# Side-chain replacements in a minibinder against a Spo0E family protein

A binder for an extended helical surface must bury nonpolar side chains while finding partners for the polar groups among them. That is the problem posed by this site on an aspartyl-phosphate phosphatase Spo0E family protein, approached here with a 76-residue, two-helix minibinder. All structures and binding effects below are predictions, not experimental observations.

Target: MLTFKQQEHIIKLTEQEEETKMNDILKFKLNQIRDMVGMAQEHGQMDVDTAYTILDTSLALIQDYHERLDKLALENEWLKNKGKQTENRINNLIWHIESNKDTLGDTETLLAVYKSLRNLKNLY

Starting binder: QPPDVDGSVSDFLELIRFLFKIVRFMGPFLERLKRRGDISREDYERLSSRLYRMVQILARIRRHFRRRFARRFRRR

In silico complex, binder last:
Amino acid sequence: MLTFKQQEHIIKLTEQEEETKMNDILKFKLNQIRDMVGMAQEHGQMDVDTAYTILDTSLALIQDYHERLDKLALENEWLKNKGKQTENRINNLIWHIESNKDTLGDTETLLAVYKSLRNLKNLY
Amino acid sequence: QPPDVDGSVSDFLELIRFLFKIVRFMGPFLERLKRRGDISREDYERLSSRLYRMVQILARIRRHFRRRFARRFRRR
């Protein structure tokens, strides 16, 4: 599992790229819908073409978000599973070093590797 | 300290709330237009079907979104 600070950084970068593209399109279409609904509320009437435009535009927006939400959920679960696999591999290497310390010896290189594994584990 | 994730959740929930407001407005308004004769029965049925589908998708998105983020913020 990524650290809280690392999760925040990744989320910000991803959100900036996708939000820039979607925010422009979303803002335009939402303002268009808001204006059409506002006029209808004020005047108590709406032609049929405007009603179709409001609903079809709204459906296109939420279908796109629904698909993106499903895709992001699948990607997040995949990343969580990879994080768990990586953490388990780190734990296994730490356990192996600790369990076989007398056989493996106590070299400067082994201690550096052990310390690096402990530091990597703390990110999880 | 999850402020950016909470901010993104708030923005998305605001979008969903806005679209639900559209649904709540459009239902009675379409029925009123039908009764006044401003739209045909066929158009009323087509528009109502769109409205129903919109409600189904919005409710599903909101449920998935809340379930996903509720797990990340279970600390109180």

Each variant makes two replacements in the incumbent, the best binder so far.

## 1. Positions 50 and 60

The replacements are R to M at position 50 and R to A at position 60. Binder R50 lies against target Y52, L55 and L59 and forms a salt bridge with D56; R60 has no stable partner. As a result, predicted affinity is lost. M50 keeps the packing but cannot pair with the carboxylate, a likely cause.

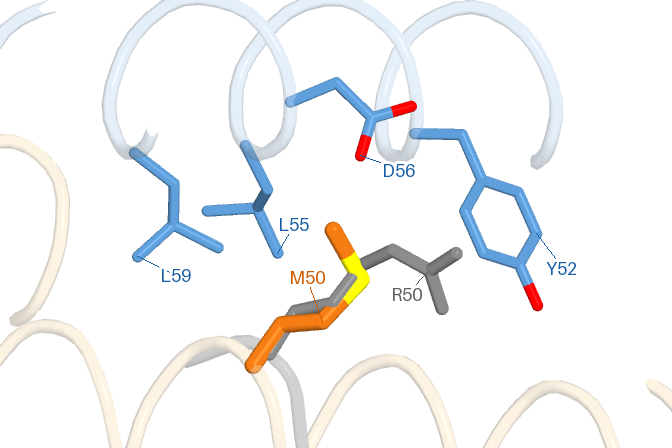
R to M at position 50 beside target Y52, L55, D56 and L59, with the old side chain gray, the new one orange and target residues blue. In every panel, a dashed line is a polar contact in that particular model; the text goes by what most predictions agree on, which may be fewer bonds.

## 2. Positions 22 and 51

I to L at position 22 accompanies L to Q at position 51. Binder I22 touches target I33 and V37, and L51 touches L55. If tested, this variant should trail the incumbent. L22 contacts target I54 instead, and polar Q51 finds no lasting partner. Either change in nonpolar packing could be responsible.

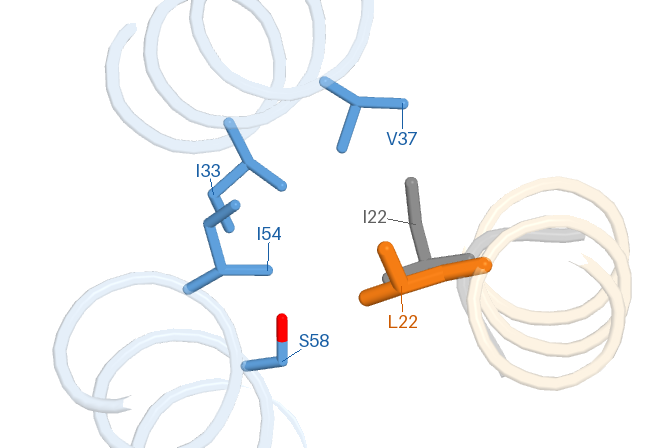
I to L at position 22, with target I33, V37, I54 and S58.

## 3. Positions 29 and 50

This variant has F to L at position 29 and R to S at position 50. Binder F29 covers target A40 and the G44–M46 loop, while R50 pairs with D56. Against the incumbent, predicted binding is far worse. No reliable pose emerges, so contacts cannot explain the result, although both side chains shrink and serine lacks the charge.

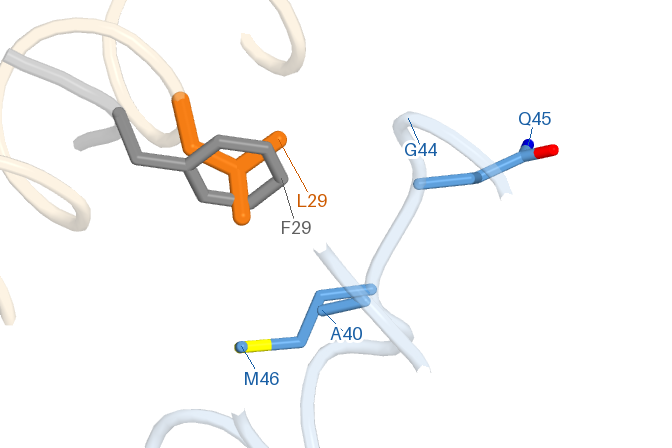
F to L at position 29, with target A40, G44, Q45 and M46.

## 4. Positions 15 and 19

L to M is made at both positions 15 and 19, in the first helix. Binder L15 meets target L30 and Y65; L19 meets S58 and I62. The pair appears beneficial to predicted binding and becomes the incumbent. Both methionines keep those partners, and M19 adds target L61. A longer, unbranched chain may fit this nonpolar surface better, though neither replacement is isolated.

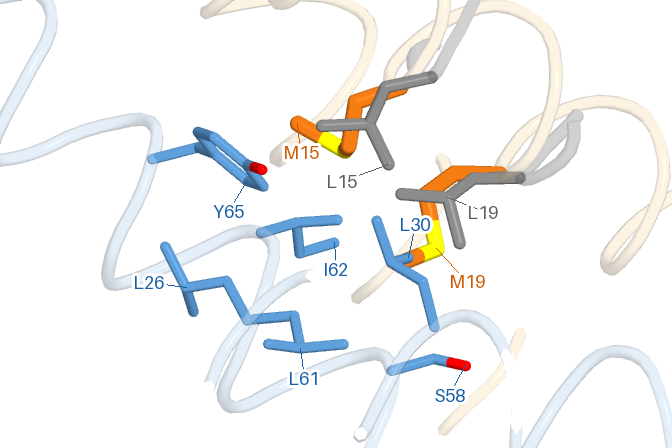
L to M at positions 15 and 19, with target L26, L30, S58, L61, I62 and Y65.

## 5. Positions 12 and 61

F to H at position 12 joins I to T at position 61. Binder F12 rests on target Y65 and L69, and I61 on I62 and H66. Predicted affinity is neither gained nor lost, and the incumbent stays. H12 hydrogen-bonds to target Y65, and T61 to H66, perhaps offsetting the lost packing against L69 and I62.

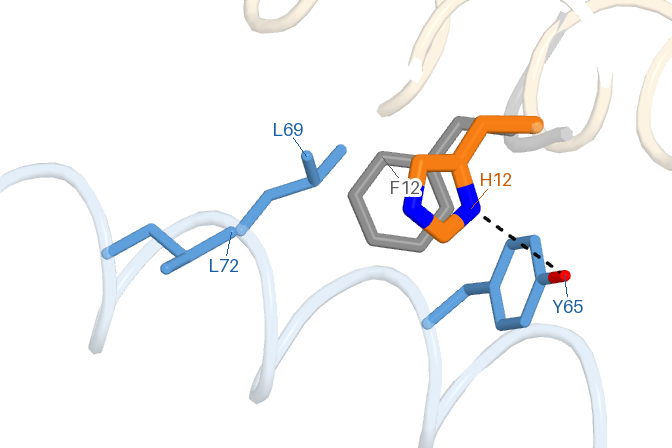
F to H at position 12, with target Y65, L69 and L72.

## 6. Positions 15 and 51

The replacements are M to R at position 15 and L to A at position 51. Binder M15 contacts target L30 and Y65; L51 contacts L55. The variant is expected to come out level with the incumbent. R15 keeps both partners, probably through its aliphatic stem, and hydrogen-bonds to Y65. A51 only grazes L55, suggesting that bulk there is dispensable.

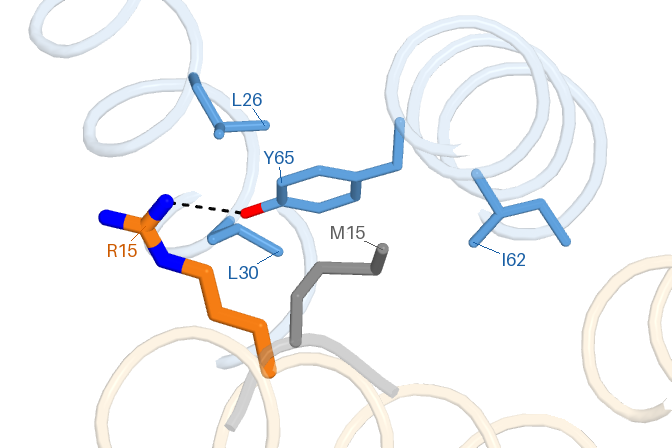
M to R at position 15, with target L26, L30, I62 and Y65.

## 7. Positions 18 and 36

F to L at position 18 accompanies R to W at position 36. Binder F18 spans target L30, I33 and R34, and R36 hydrogen-bonds to the G44 backbone. The computed comparison shows about equivalent binding. L18 retains only R34, and W36 has no persistent contact. Gains elsewhere, including a salt bridge from binder D11 to target K27, may compensate.

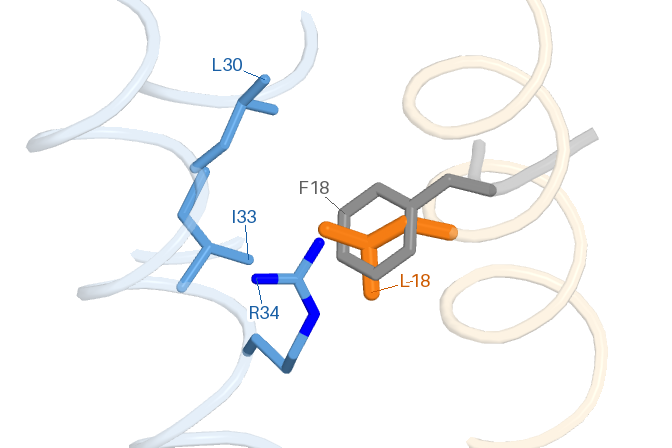
F to L at position 18, with target L30, I33 and R34.

## 8. Positions 22 and 47

This variant has I to V at position 22 and L to V at position 47. Binder I22 touches target I33, while L47 sits against A51, Y52 and L55. The pair appears strongly detrimental to predicted binding. V22 scarcely reaches the target and V47 loses A51, so the shorter chains probably leave the interface underpacked.

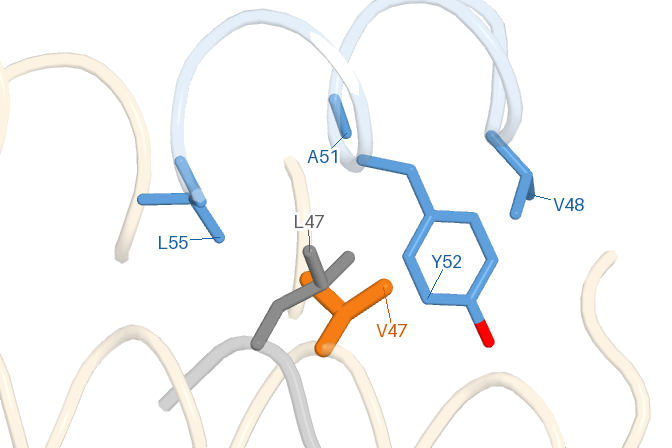
L to V at position 47, with target V48, A51, Y52 and L55.

## 9. Positions 18 and 36

F to H at position 18 joins R to N at position 36, replacing the ring on target L30, I33 and R34 and the hydrogen-bond donor to G44. Predicted affinity falls. H18 hydrogen-bonds to R34 but loses I33, and N36 has no regular partner. Variant 7 tolerates similar losses, so histidine's polarity beside target L30 may be the difference.

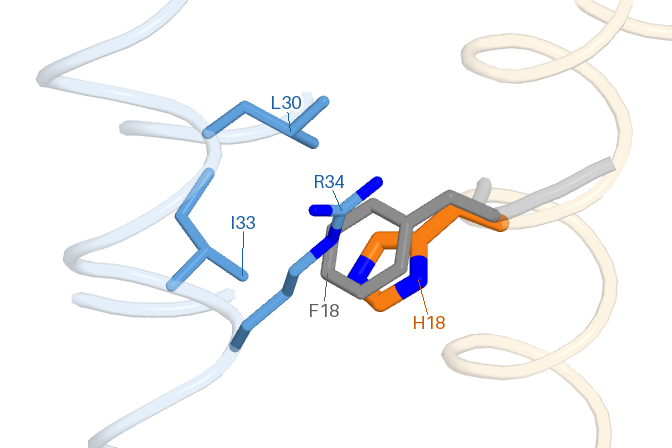
F to H at position 18, with target L30, I33 and R34.

## 10. Positions 47 and 50

The replacements are L to E at position 47 and R to K at position 50. Both original residues contact target Y52 and L55; L47 also touches A51, and R50 pairs with D56. If tested, the variant should fall behind the incumbent. The pose shifts, with K50 keeping the salt bridge. E47 loses A51 and L55 and brings negative charge near D56, a plausible penalty.

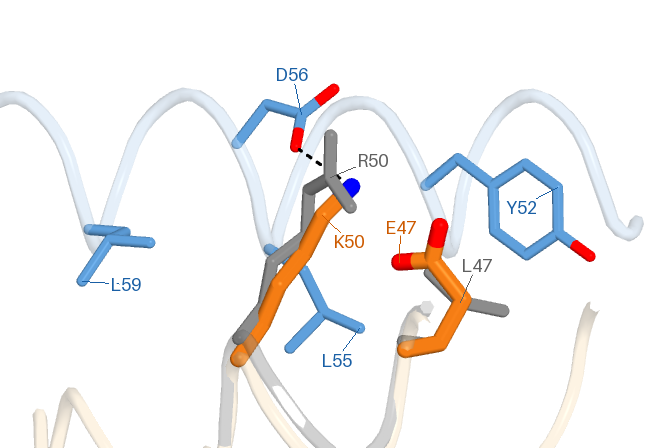
R to K at position 50 and L to E at position 47, with target Y52, L55, D56 and L59 and the old binder superposed on the new pose.

## 11. Positions 50 and 60

R to N is made at both positions 50 and 60. Binder R50 engages target Y52, L55, D56 and L59, whereas R60 just brushes H66. Relative to the incumbent, modelled binding is much worse. N50 touches only L55, and N60 makes no steady contact. Losing both reach and charge at position 50 could explain a larger decline than in variant 1.

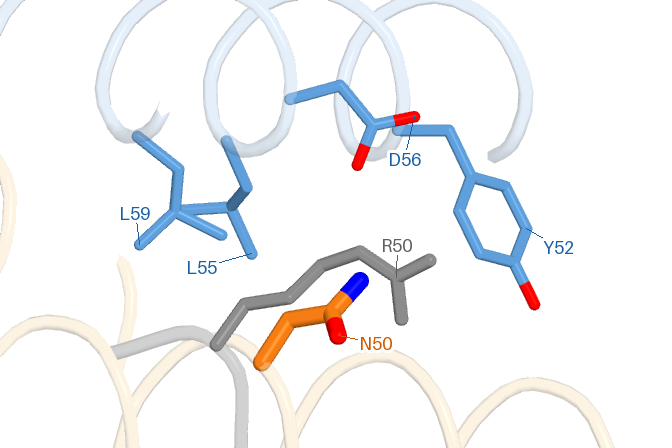
R to N at position 50, with target Y52, L55, D56 and L59.

## 12. Positions 51 and 57

L to M at position 51 accompanies I to M at position 57. Binder L51 contacts target L55, and I57 contacts I62 and Q63. The pair appears inconsequential for predicted binding. Both methionines keep the same partners, consistent with a conservative nonpolar exchange.

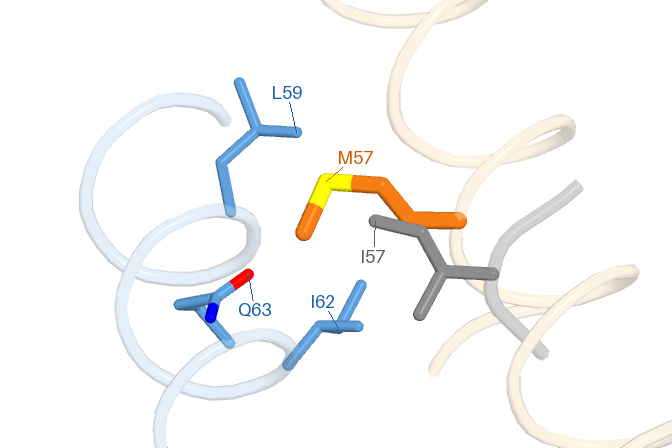
I to M at position 57, with target L59, I62 and Q63.

## 13. Positions 18 and 26

This variant has F to H at position 18 and M to A at position 26. Binder F18 covers target L30, I33 and R34; M26 reaches M46, A51, I54 and L55. Much of the predicted affinity is lost. Neither new residue holds a contact, and vacating two nonpolar patches probably accounts for the size of the loss.

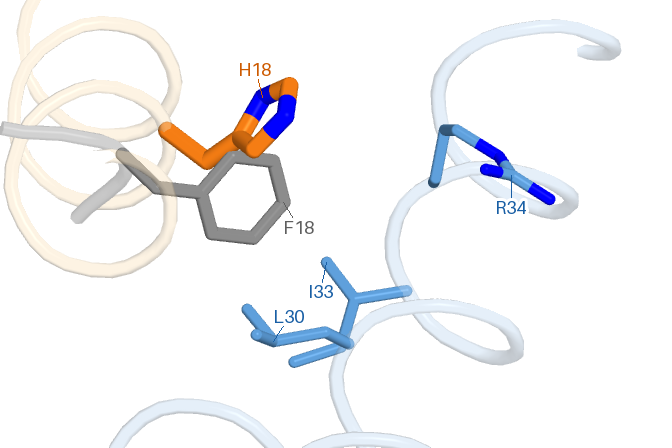
F to H at position 18, with target L30, I33 and R34.

## 14. Positions 8 and 61

S to F at position 8 joins I to Y at position 61. Binder S8 has no stable contact, while I61 touches target I62 and H66. The variant is predicted to come out ahead and becomes the incumbent. F8 nestles among target L26, Y65, R68, L69 and L72. Y61 keeps both partners and hydrogen-bonds to H66. Covering a largely nonpolar patch probably helps, but the two contributions are not separated.

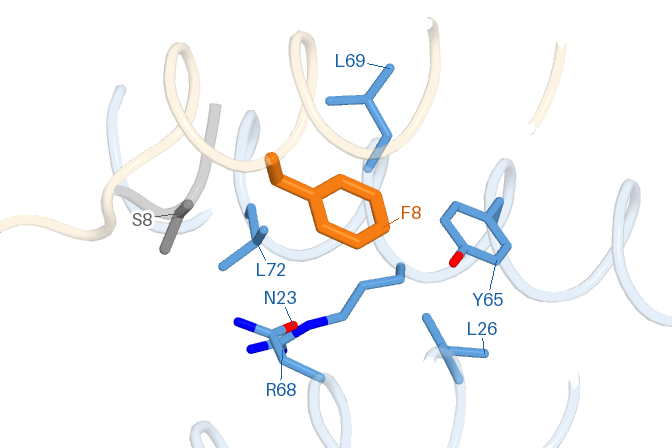
S to F at position 8, with target N23, L26, Y65, R68, L69 and L72.

## 15. Positions 4 and 29

The replacements are D to E at position 4 and F to M at position 29. Binder D4, in the N-terminal loop, has no lasting partner; F29 lies on target Q45 and M46. Against the incumbent, predicted binding is about equivalent. M29 keeps both and adds G44, so a ring seems unnecessary. E4 touches the like-charged target E19 without an evident net cost.

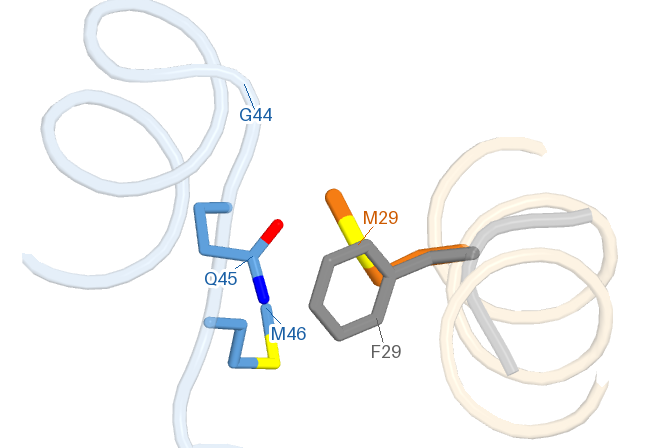
F to M at position 29, with target G44, Q45 and M46.

## 16. Positions 50 and 68

R to K at position 50 accompanies R to F at position 68. Binder R50 pairs with target D56 amid Y52, L55 and L59; R68 has no steady contact. The pair appears neutral for predicted binding. K50 preserves the packing and salt bridge, while F68 stays unengaged. Lysine thus seems adequate, pointing to E47 as the liability in variant 10.

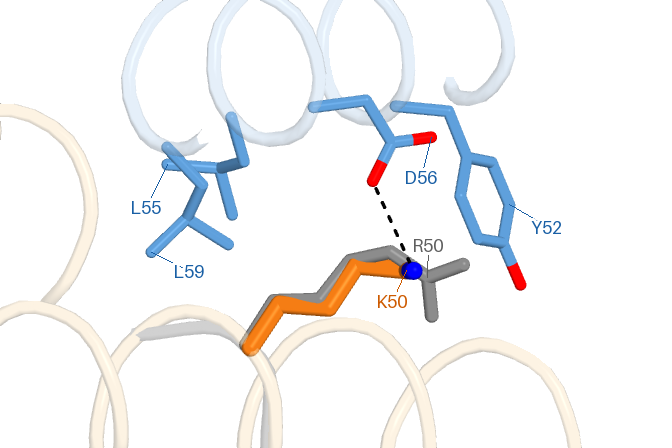
R to K at position 50, with target Y52, L55, D56 and L59.

## 17. Positions 8 and 15

This variant has F to I at position 8 and M to H at position 15. Binder F8 touches target L26, Y65, R68, L69 and L72; M15 touches L30, I62 and Y65. Predicted affinity drops sharply. I8 retains only L69 and L72, H15 loses I62, and binder Y61 loses its hydrogen bond. Reduced coverage around target Y65 is a likely cause.

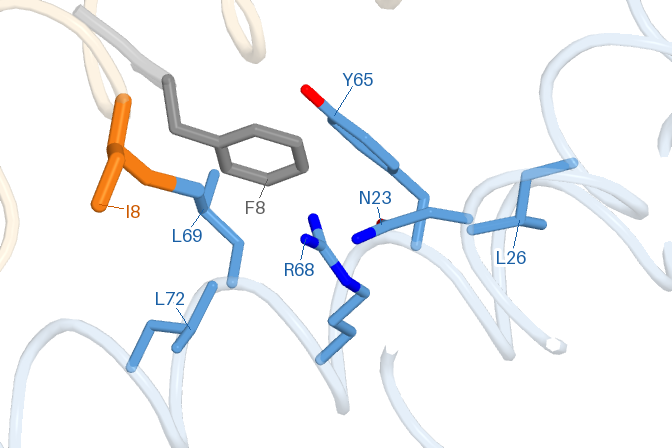
F to I at position 8, with target N23, L26, Y65, R68, L69 and L72.

## 18. Positions 7 and 68

G to R at position 7 joins R to F at position 68. Neither original residue contacts the target consistently. If tested, the variant should finish level with the incumbent, which is retained. R7 stays unengaged, while F68 now meets target H66 and L69. Contacts lost by binder P3 and V5 may offset that gain.

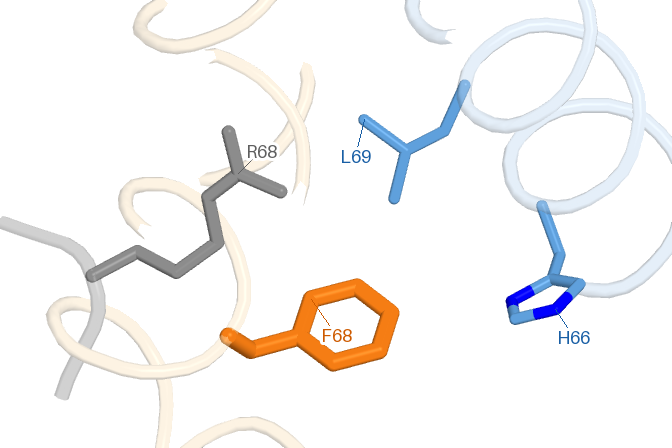
R to F at position 68, with target H66 and L69 and the old binder superposed on the new pose.

## Resulting design

Variant 14 is the best overall. It carries S to F at position 8, L to M at positions 15 and 19, and I to Y at position 61. Its interface is modelled with confidence, and it is predicted to bind far better than the starting binder.

Final binder: QPPDVDGFVSDFLEMIRFMFKIVRFMGPFLERLKRRGDISREDYERLSSRLYRMVQILARYRRHFRRRFARRFRRR

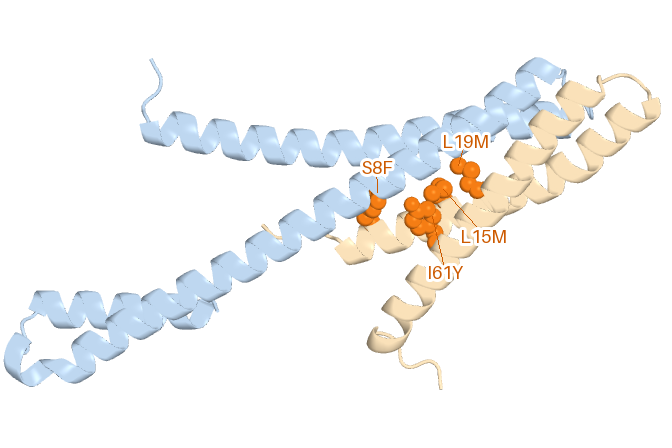
The final complex, with the target pale blue, the binder pale orange and side chains that differ from the start as orange spheres.

## What the target wants from a binder

The predictions favor broad nonpolar coverage from the binder's first helix: a large aromatic at position 8 beside target L26, Y65 and L69, and long, flexible chains at 15 and 19 toward L30, L61 and I62. They also favor a nonpolar residue at 18, isoleucine at 22, methionine at 26, and phenylalanine or methionine at 29 against the target loop.

In the second helix, they favor leucine at 47 against target A51, Y52 and L55, and arginine or lysine at 50 to combine packing with a salt bridge to D56. Tyrosine at 61 offers packing and a hydrogen bond to target H66. Binder positions 4, 7, 51, 57 and 68 tolerate some change.

Because replacements come in pairs, individual blame remains an inference. The predictions nevertheless argue against smaller side chains at binder positions 8, 22, 26 and 47, histidine at 18, an uncharged residue at 50, and an acidic residue near target D56.